# Designing a minibinder against a polyketide cyclase

A methionine on a greasy stretch of helix sits at the center of this site on a polyketide cyclase. Beside the helix run a strand and several proline-containing loops, and charged side chains line the edges.

The target sequence is: MAFAEYEVVVERDAMTVYQFLQDGLNLPSWREGIRNIELRSGALGACGAVYQQTLAGPAGRPIAADFQITQLRPGAEIQFQVVAGPARPHGGYYLSTEGTSTRVRFALESRPKGLAGLMDFMIQRTMKSEVAQLERLKEVLEARPAEP

The starting design, an 88-residue minibinder, is: QNYFDFPLTDEEKEDFKKLLKAAKKFLKYEKKAKKTGKDDPEEYKKYEKDFNKHLPNYGFFYAYLSAVGEDPDSEAGKALLELAREAA

Predicted structure:
């Protein structure tokens, strides 16, 4: 079992953060390596929505990474499961209000079996790097105009 | 079209071998530092930088390495595990 998490404080209210994250089409603005993404089925912002996603692989090779929204709690929680491609982690965003700001935790979990120390080490560091992209989420959201 | 059904190019294999070699050195340093209690922040940063310069795309390497972890019996998983054994 591989697990990674990261936290940031975003100087925006929780509903603003939640609404940005629940729209999977916003992922390319703060996540690196997305070649393309589109809503494949279900409704935007609904539990059960499936997004078709392709990541940039080795030497630019596309890698499928479609995901499904599995749980939503407005202003508090978004969970998803990758349902296509070679890697099928599950993850979640967990939000809590701190004054006028929001604490955002991003967690990823994957179920590798029998990995040797070198491969396990590389996966752990890669997953830590993925969740650390929350720093870019903070930057993107805080660059947008605040409510007048 | 299955993105892992065709063989890696020689360039791609060499790039992955360089990543594995850097990862092996970094892991070896971390194990030694933990065992001896002698953690040098400047030495740690040097190994980390060398490893990171071989990561051309984090989203890519997360997906690729997670594929090995989730399904090592896939064609991609088997190919990566073979390269990892060669680099070890």
């Amino acid at each position: 079992m591989a697990f990674a998490e990261y936290e940031v404080v975003v100087e925006r209210d929780a509903m603003t953060v939640y609404q940005f994250l629940q729209d999977g089409l916003n992922l390319p603005s703060w996540r690196e390596g997305i070649r393309n993404i589109e809503l494949r089925s279900g409704a935007l912002g609904a539990c059960g929505a499936v997004y078709q996603q392709t990541l940039a692989g080795p030497a630019g090779r596309p890698i499928a990474a479609d995901f499904q929204i599995t749980q939503l709690r407005p202003g508090a929680e978004i969970q998803f499961q990758v349902v296509a491609g070679p890697a099928r982690p599950h993850g979640g965003y967990y939000l809590s209000t701190e004054g006028t700001s929001t604490r955002v935790r991003f967690a990823l979990e994957s179920r590798p079996k029998g990995l040797a120390g070198l491969m396990d080490f590389m996966i752990q560091r890669t997953m830590k790097s993925e969740v650390a992209q929350l720093e870019r989420l903070k930057e993107v959201l805080e660059a947008r105009p605040a409510e007048p | 079209q299955n993105y892992f059904d065709f063989p890696l190019t020689d360039e791609e294999k060499e790039d992955f071998k360089k990543l594995l070699k850097a990862a092996k050195k970094f892991l070896k340093y971390e194990k030694k530092a933990k065992k001896t209690g002698k953690d040098d922040p400047e030495e740690y940063k040097k190994y980390e930088k060398d490893f990171n310069k071989h990561l051309p795309n984090y989203g890519f390497f997360y997906a690729y390495l997670s594929a090995v972890g989730e399904d090592p019996d896939s064609e991609a998983g088997k190919a990566l595990l073979e390269l990892a054994r060669e680099a070890a």

All structures and binding effects here are computed, and none has been tested by experiment.

In the starting model, the binder's first helix lies against target L118, F121, M122 and R125. Its third helix reaches target P58, P89, I123 and M127, while its N-terminal loop meets target R61, I63 and P86. Each variant is made from the current lead and compared with it. Residues belong to the binder unless marked as the target's.

1. A23→L/L27→K/Y62→I gives a far poorer predicted binder, and the starting design stays. Originally, A23 meets target M122, L27 covers target L118 and F121, and Y62 rests against target P89, T126 and M127. The variant cannot be placed reliably, so its contacts are unknown. Crowding at 23, a charge beside greasy residues at 27, or the missing ring at 62 could each contribute.

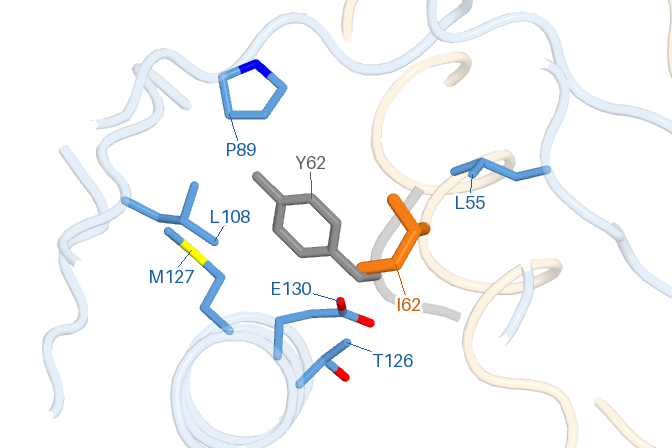
Y62→I is overlaid on the earlier pose near target P89, T126 and M127, with the old side chain gray, the new one orange and target residues blue. Here and below, any dashes link polar atoms that lie close in one sampled model; the text goes by what most predictions agree on, which may be fewer bonds.

2. With G59→A/F60→Y/A88→Q, the modelled interface improves, and all three changes carry forward. Position 59 still only grazes target L55, and Q88 begins to brush target L118. F60 lay against target G57, P58 and I63, whereas Y60 skims target L55 and P58. Elsewhere, Y3 gains a hydrogen bond to the target G85 backbone and binder L55 meets target T126, though G69 loses its backbone bond to target K113. The benefit may be indirect, and no single change can claim it.

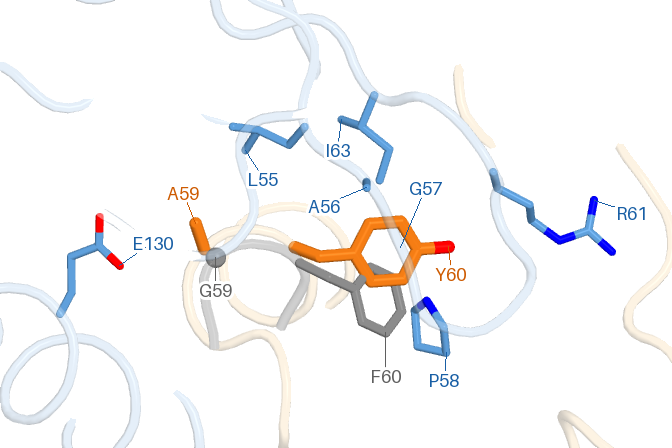
F60→Y and G59→A are shown with target L55, G57, P58 and I63.

3. A67→G makes a better predicted binder and becomes the current lead. The alanine in the third helix had no stable contact, and the glycine lightly touches target P86. Nearby, Y58 gains target Q133, A59 settles against target L55, and L65 reaches target M119. Glycine usually costs helix stability, but removing the methyl group may let this helix seat more closely.

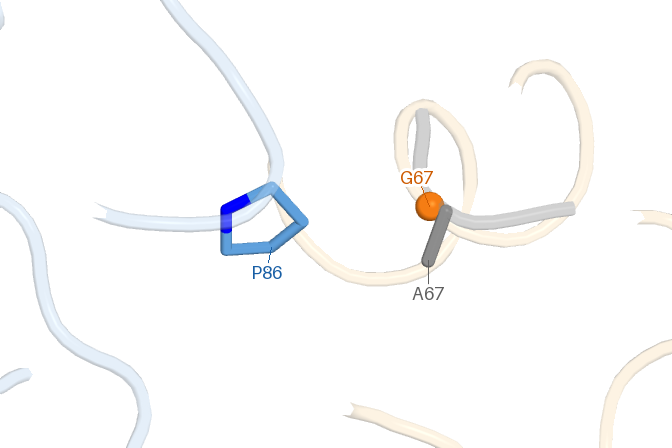
A67→G is shown beside target P86.

4. L55→F/Y60→A/F61→L leaves the modelled interface about as good as before and is not adopted. The binder shifts: position 55 moves from target T126 to P58, while position 61 leaves target P58 for M122, I123 and T126. Y60, which in the current lead spans target A56, G57, P58 and I63, becomes an alanine with only glancing contacts. N57 and Y58 find new partners as F4, F16 and L20 lose some, so gains and losses may cancel.

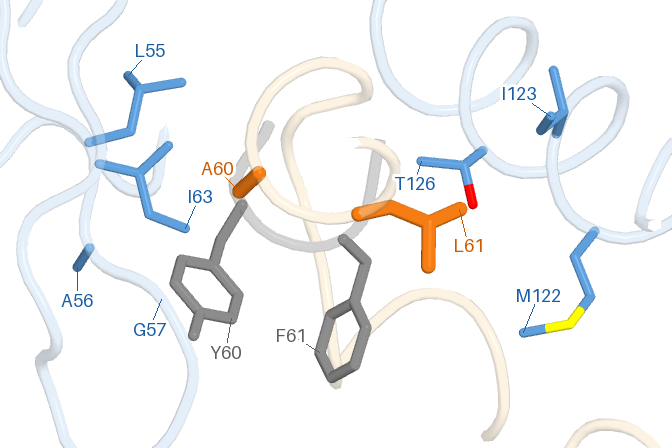
Y60→A and F61→L are shown with target A56, I63, M122, I123 and T126.

5. A63→M makes no clear difference to predicted binding, so alanine stays. The longer side chain trades target I63 for target A65, P86 and A87. Meanwhile, Y62 loses target A87 and P112, and S66 also loses target A87. There seems to be room for methionine, but at its neighbors' expense.

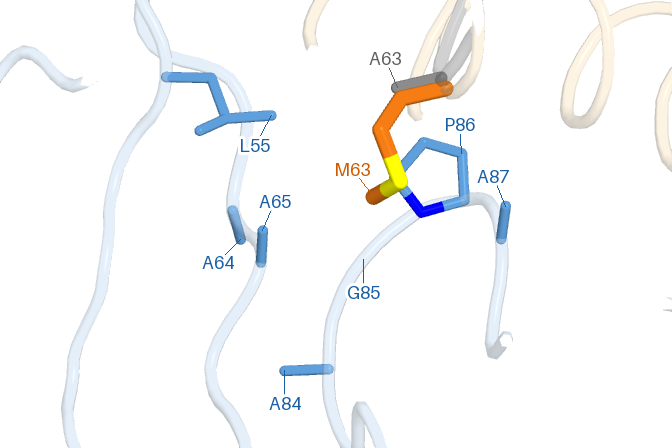
A63→M is shown with target A65, P86 and A87.

6. The modelled interface deteriorates with L20→A, and the change is dropped. Leucine on the first helix bridges target L118 and M122, while alanine reaches only the methionine. A23 also loses target L118, and Y62 loses target P112 and I123. A shorter side chain probably buries less of this oily surface.

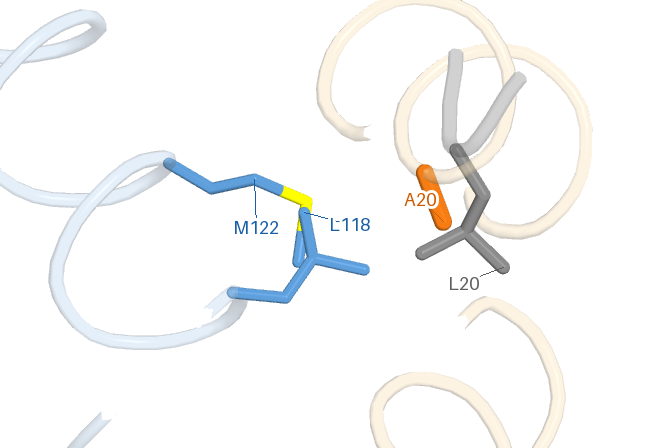
L20→A is shown against target L118 and M122.

7. L27→G/L65→K/E70→Q is a much poorer predicted binder and is set aside. In the current lead, L27 covers target L118 and F121, L65 nestles among target M119, M122 and I123, and E70 grazes target P86 and K113. No trustworthy pose emerges for the variant. Stripping one leucine and putting a charge in place of another are plausible causes, though their effects cannot be separated.

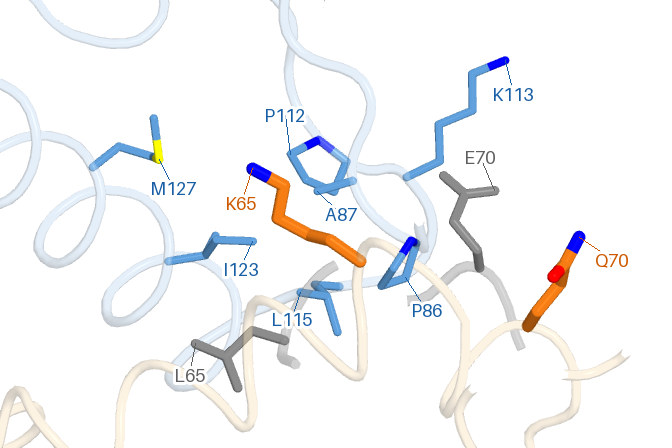
L65→K and E70→Q are overlaid on the earlier pose near target P86, K113, I123 and M127.

8. Y62→V alone makes the modelled interface deteriorate sharply, so tyrosine stays. Its ring reaches from the third helix into a pocket formed by target A87, P89, P112, I123 and M127. Valine meets only target T126, and farther away Y3 loses target G85 and P86. A short, branched side chain apparently cannot fill this pocket, which would also fit the isoleucine in variant 1.

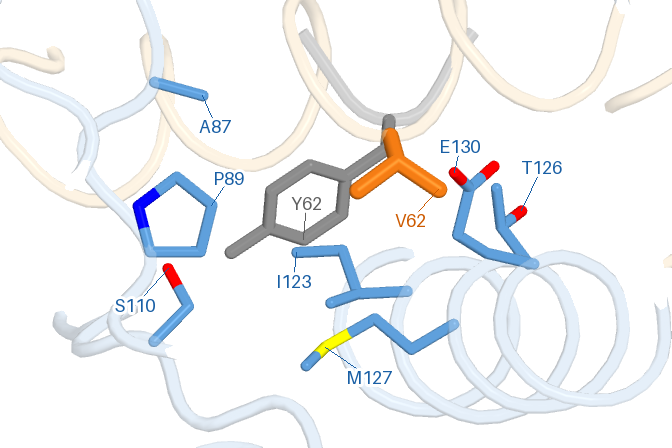
Y62→V is shown with target A87, P89, I123, T126 and M127.

9. F26→M yields a poorer predicted binder and is not kept. Both side chains contact target F121 and R125 from the first helix, but A23, Y58 and Y62 each lose ground. The unchanged partners do not explain the result. Perhaps a flat, rigid ring sits against phenylalanine and arginine better than flexible methionine does.

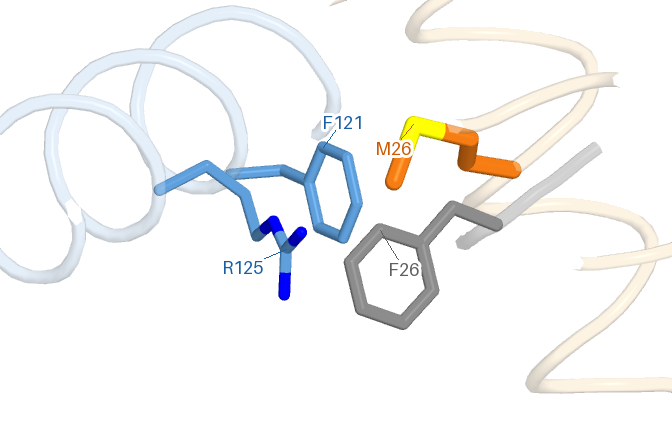
F26→M is shown with target F121 and R125.

10. After F6→L/E30→L, the modelled interface deteriorates, and the current lead stands. F6 lies along target R61, which the smaller leucine only brushes. Position 30 keeps target F121, while Y62 and S66 lose target P112. The missing ring at 6 may matter, but so may the missing negative charge at 30, which paired with target R125 in the starting model.

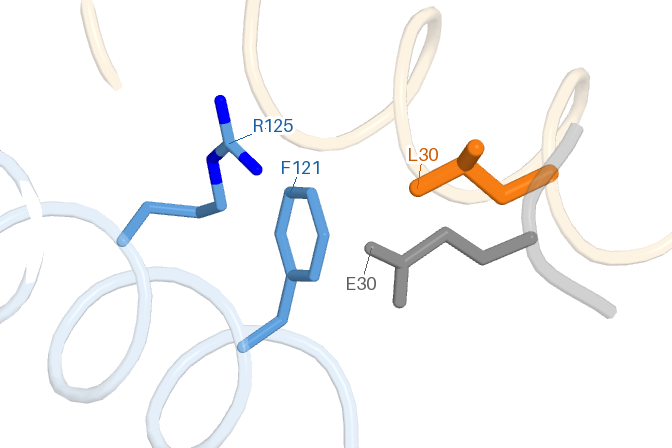
E30→L is shown with target F121 and R125.

11. Predicted binding weakens with F4→Y/N57→W, so neither is retained. Position 4 goes from target I63 and P86 to target G85 and P86. N57, in the loop before the third helix, touched target G33 and hydrogen-bonded to the target A56 backbone, whereas tryptophan leans on target P58. The binder shifts, pulling Y3 off target G85 and P86. The added bulk or the lost bond could be responsible.

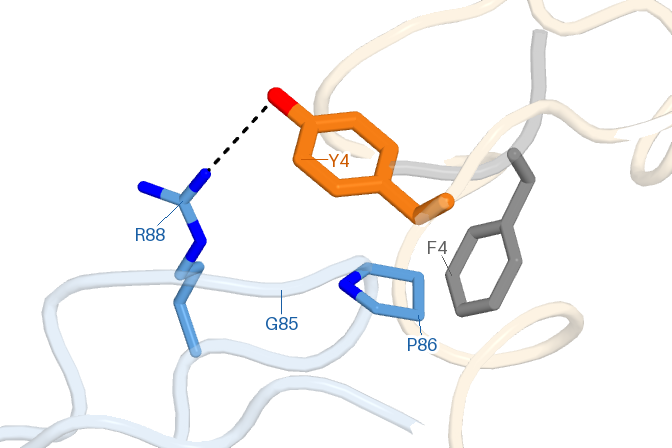
F4→Y is shown with target G85, P86 and R88, with the old binder overlaid on the new pose.

12. Y3→S/E30→Q produces a far poorer predicted binder and is discarded. Y3 rests on target G85 and P86 and hydrogen-bonds to the glycine's backbone, while serine makes no lasting contact. Q30 still meets target F121, but F16, L20 and A23 lose contacts along the target helix. Losing the tyrosine is the more visible explanation, although the charge at 30 disappears too.

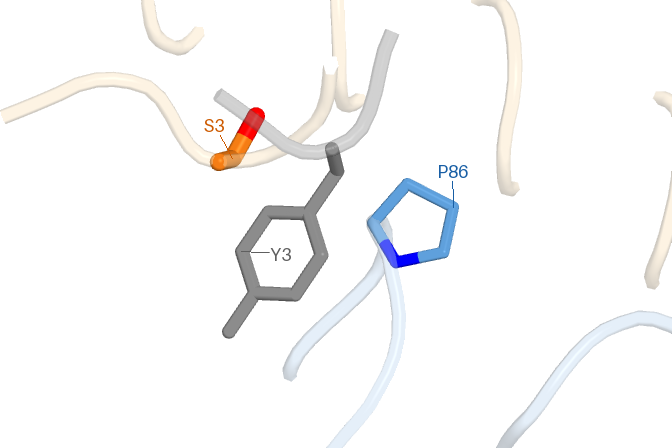
Y3→S is shown near target P86, with the old binder overlaid on the new pose.

13. With T36→E/Y58→S, the modelled interface improves greatly, and this becomes the current lead. Neither residue at 36 holds a target contact. Y58 lay across target S129, E130 and Q133, while serine keeps S129 and hydrogen-bonds to E130. F61 gains target M122 and L80 gains target M119, although F16, L19 and L20 lose contacts. A small hydrogen-bond donor plausibly suits this polar patch, but the two changes are never tested apart.

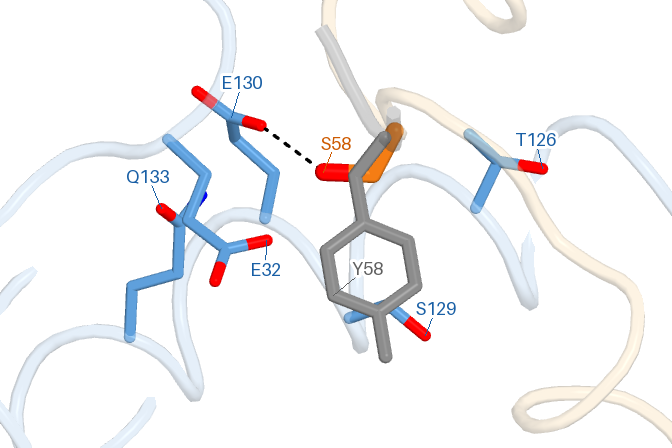
Y58→S is shown with target S129, E130 and Q133.

14. Y3→D/L27→Q is a much poorer predicted binder, and both changes are dropped. Y3 now covers target I63, G85 and P86, none of which aspartate holds. Q27 keeps target L118 and F121, but offers a polar amide to greasy partners. A new salt bridge between E48 and target K128 does not appear to compensate, and F51 loses target M122.

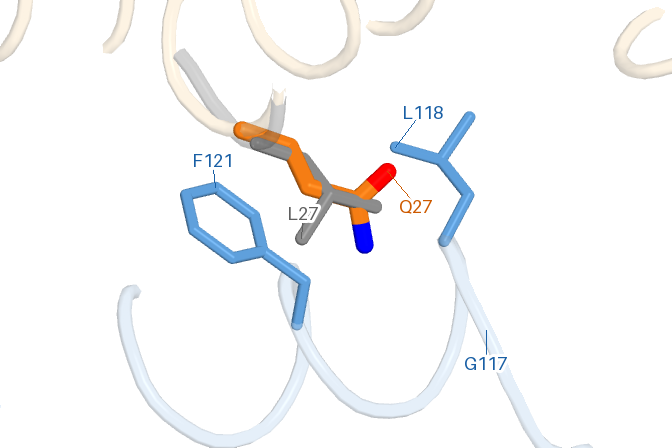
L27→Q is shown with target G117, L118 and F121.

15. L20→A, now on the newer lead, again makes the modelled interface deteriorate, so leucine stays. This time both residues contact only target M122, so lost reach to target L118 cannot be the whole explanation. F61 loses target M122 and L80 loses target M119, despite gains at F16 and A23. Leucine's bulk may support the surrounding packing in both backgrounds.

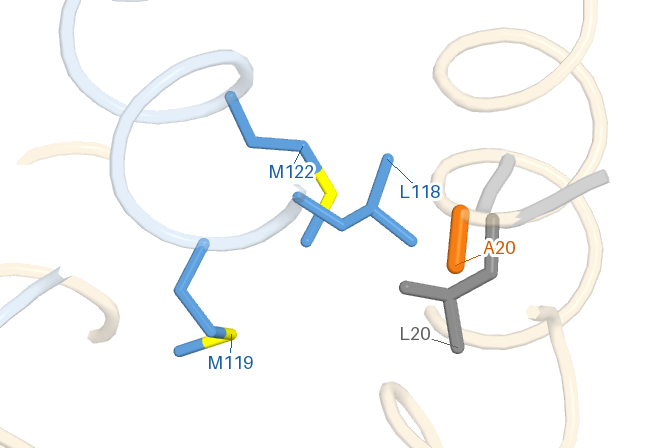
L20→A is shown with target L118, M119 and M122.

16. Y3→D/V68→A sharply lowers predicted binding and is not adopted. Aspartate merely skims target A64 and G85, where tyrosine covered target I63, G85 and P86. Alanine gives up V68's light touch on target L115, and F51, F61 and L81 lose contacts with the target's methionines. Every replacement of Y3 accompanies a large decline, which suggests the ring matters, though it is never changed alone.

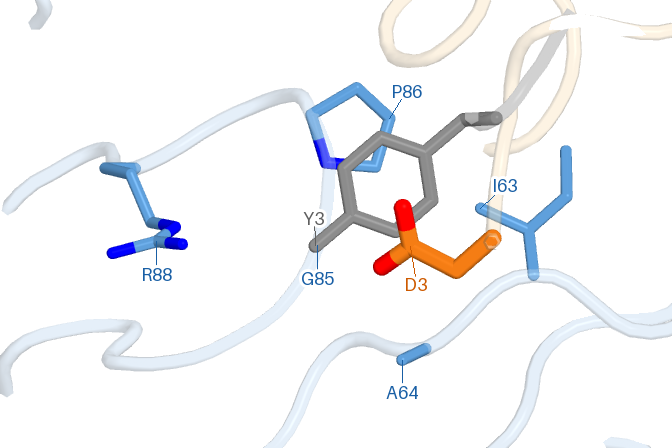
Y3→D is shown with target I63, A64, G85 and P86.

The best design is variant 13, which carries T36→E/Y58→S/G59→A/F60→Y/A67→G/A88→Q. It is a far better predicted binder than the starting design, and its interface is modelled with confidence.

Its sequence is: QNYFDFPLTDEEKEDFKKLLKAAKKFLKYEKKAKKEGKDDPEEYKKYEKDFNKHLPNSAYFYAYLSGVGEDPDSEAGKALLELAREAQ

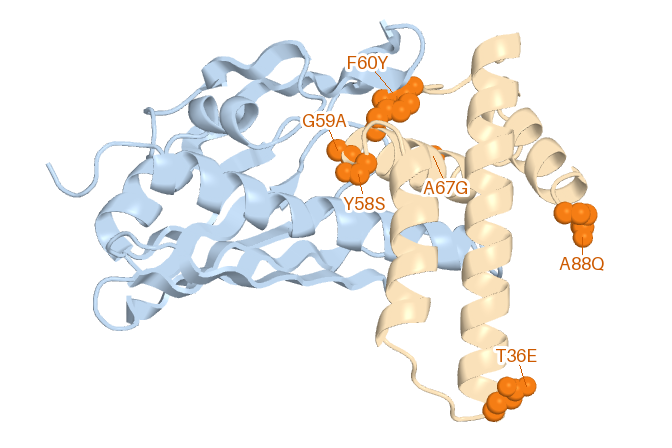
The final complex is shown with the target pale blue, the binder pale orange and side chains that differ from the start as orange spheres.

The predictions favor broad hydrophobic coverage of the target helix around L118, F121, M122 and I123, supplied by binder L20, F26, L27, F51, F61 and L65. Single changes support leucine at 20 and an aromatic ring at 26. They argue most strongly for tyrosine at 62, which in the final model sits among target A87, P89, I123 and M127 and hydrogen-bonds to target S110. Combined changes also point to tyrosine at 3, over target G85 and P86.

Along the third helix, small residues fare well in the models: glycine at 67 and, with less certain credit, serine at 58 facing target E130. Asparagine at 57 supplies hydrogen bonds to the target backbone, while extra bulk at 63 brings no predicted gain. The models discourage shrinking 20 or 62 and, on evidence from combined changes, putting small polar residues at 3 or replacing the leucines at 27 and 65 with polar or charged ones.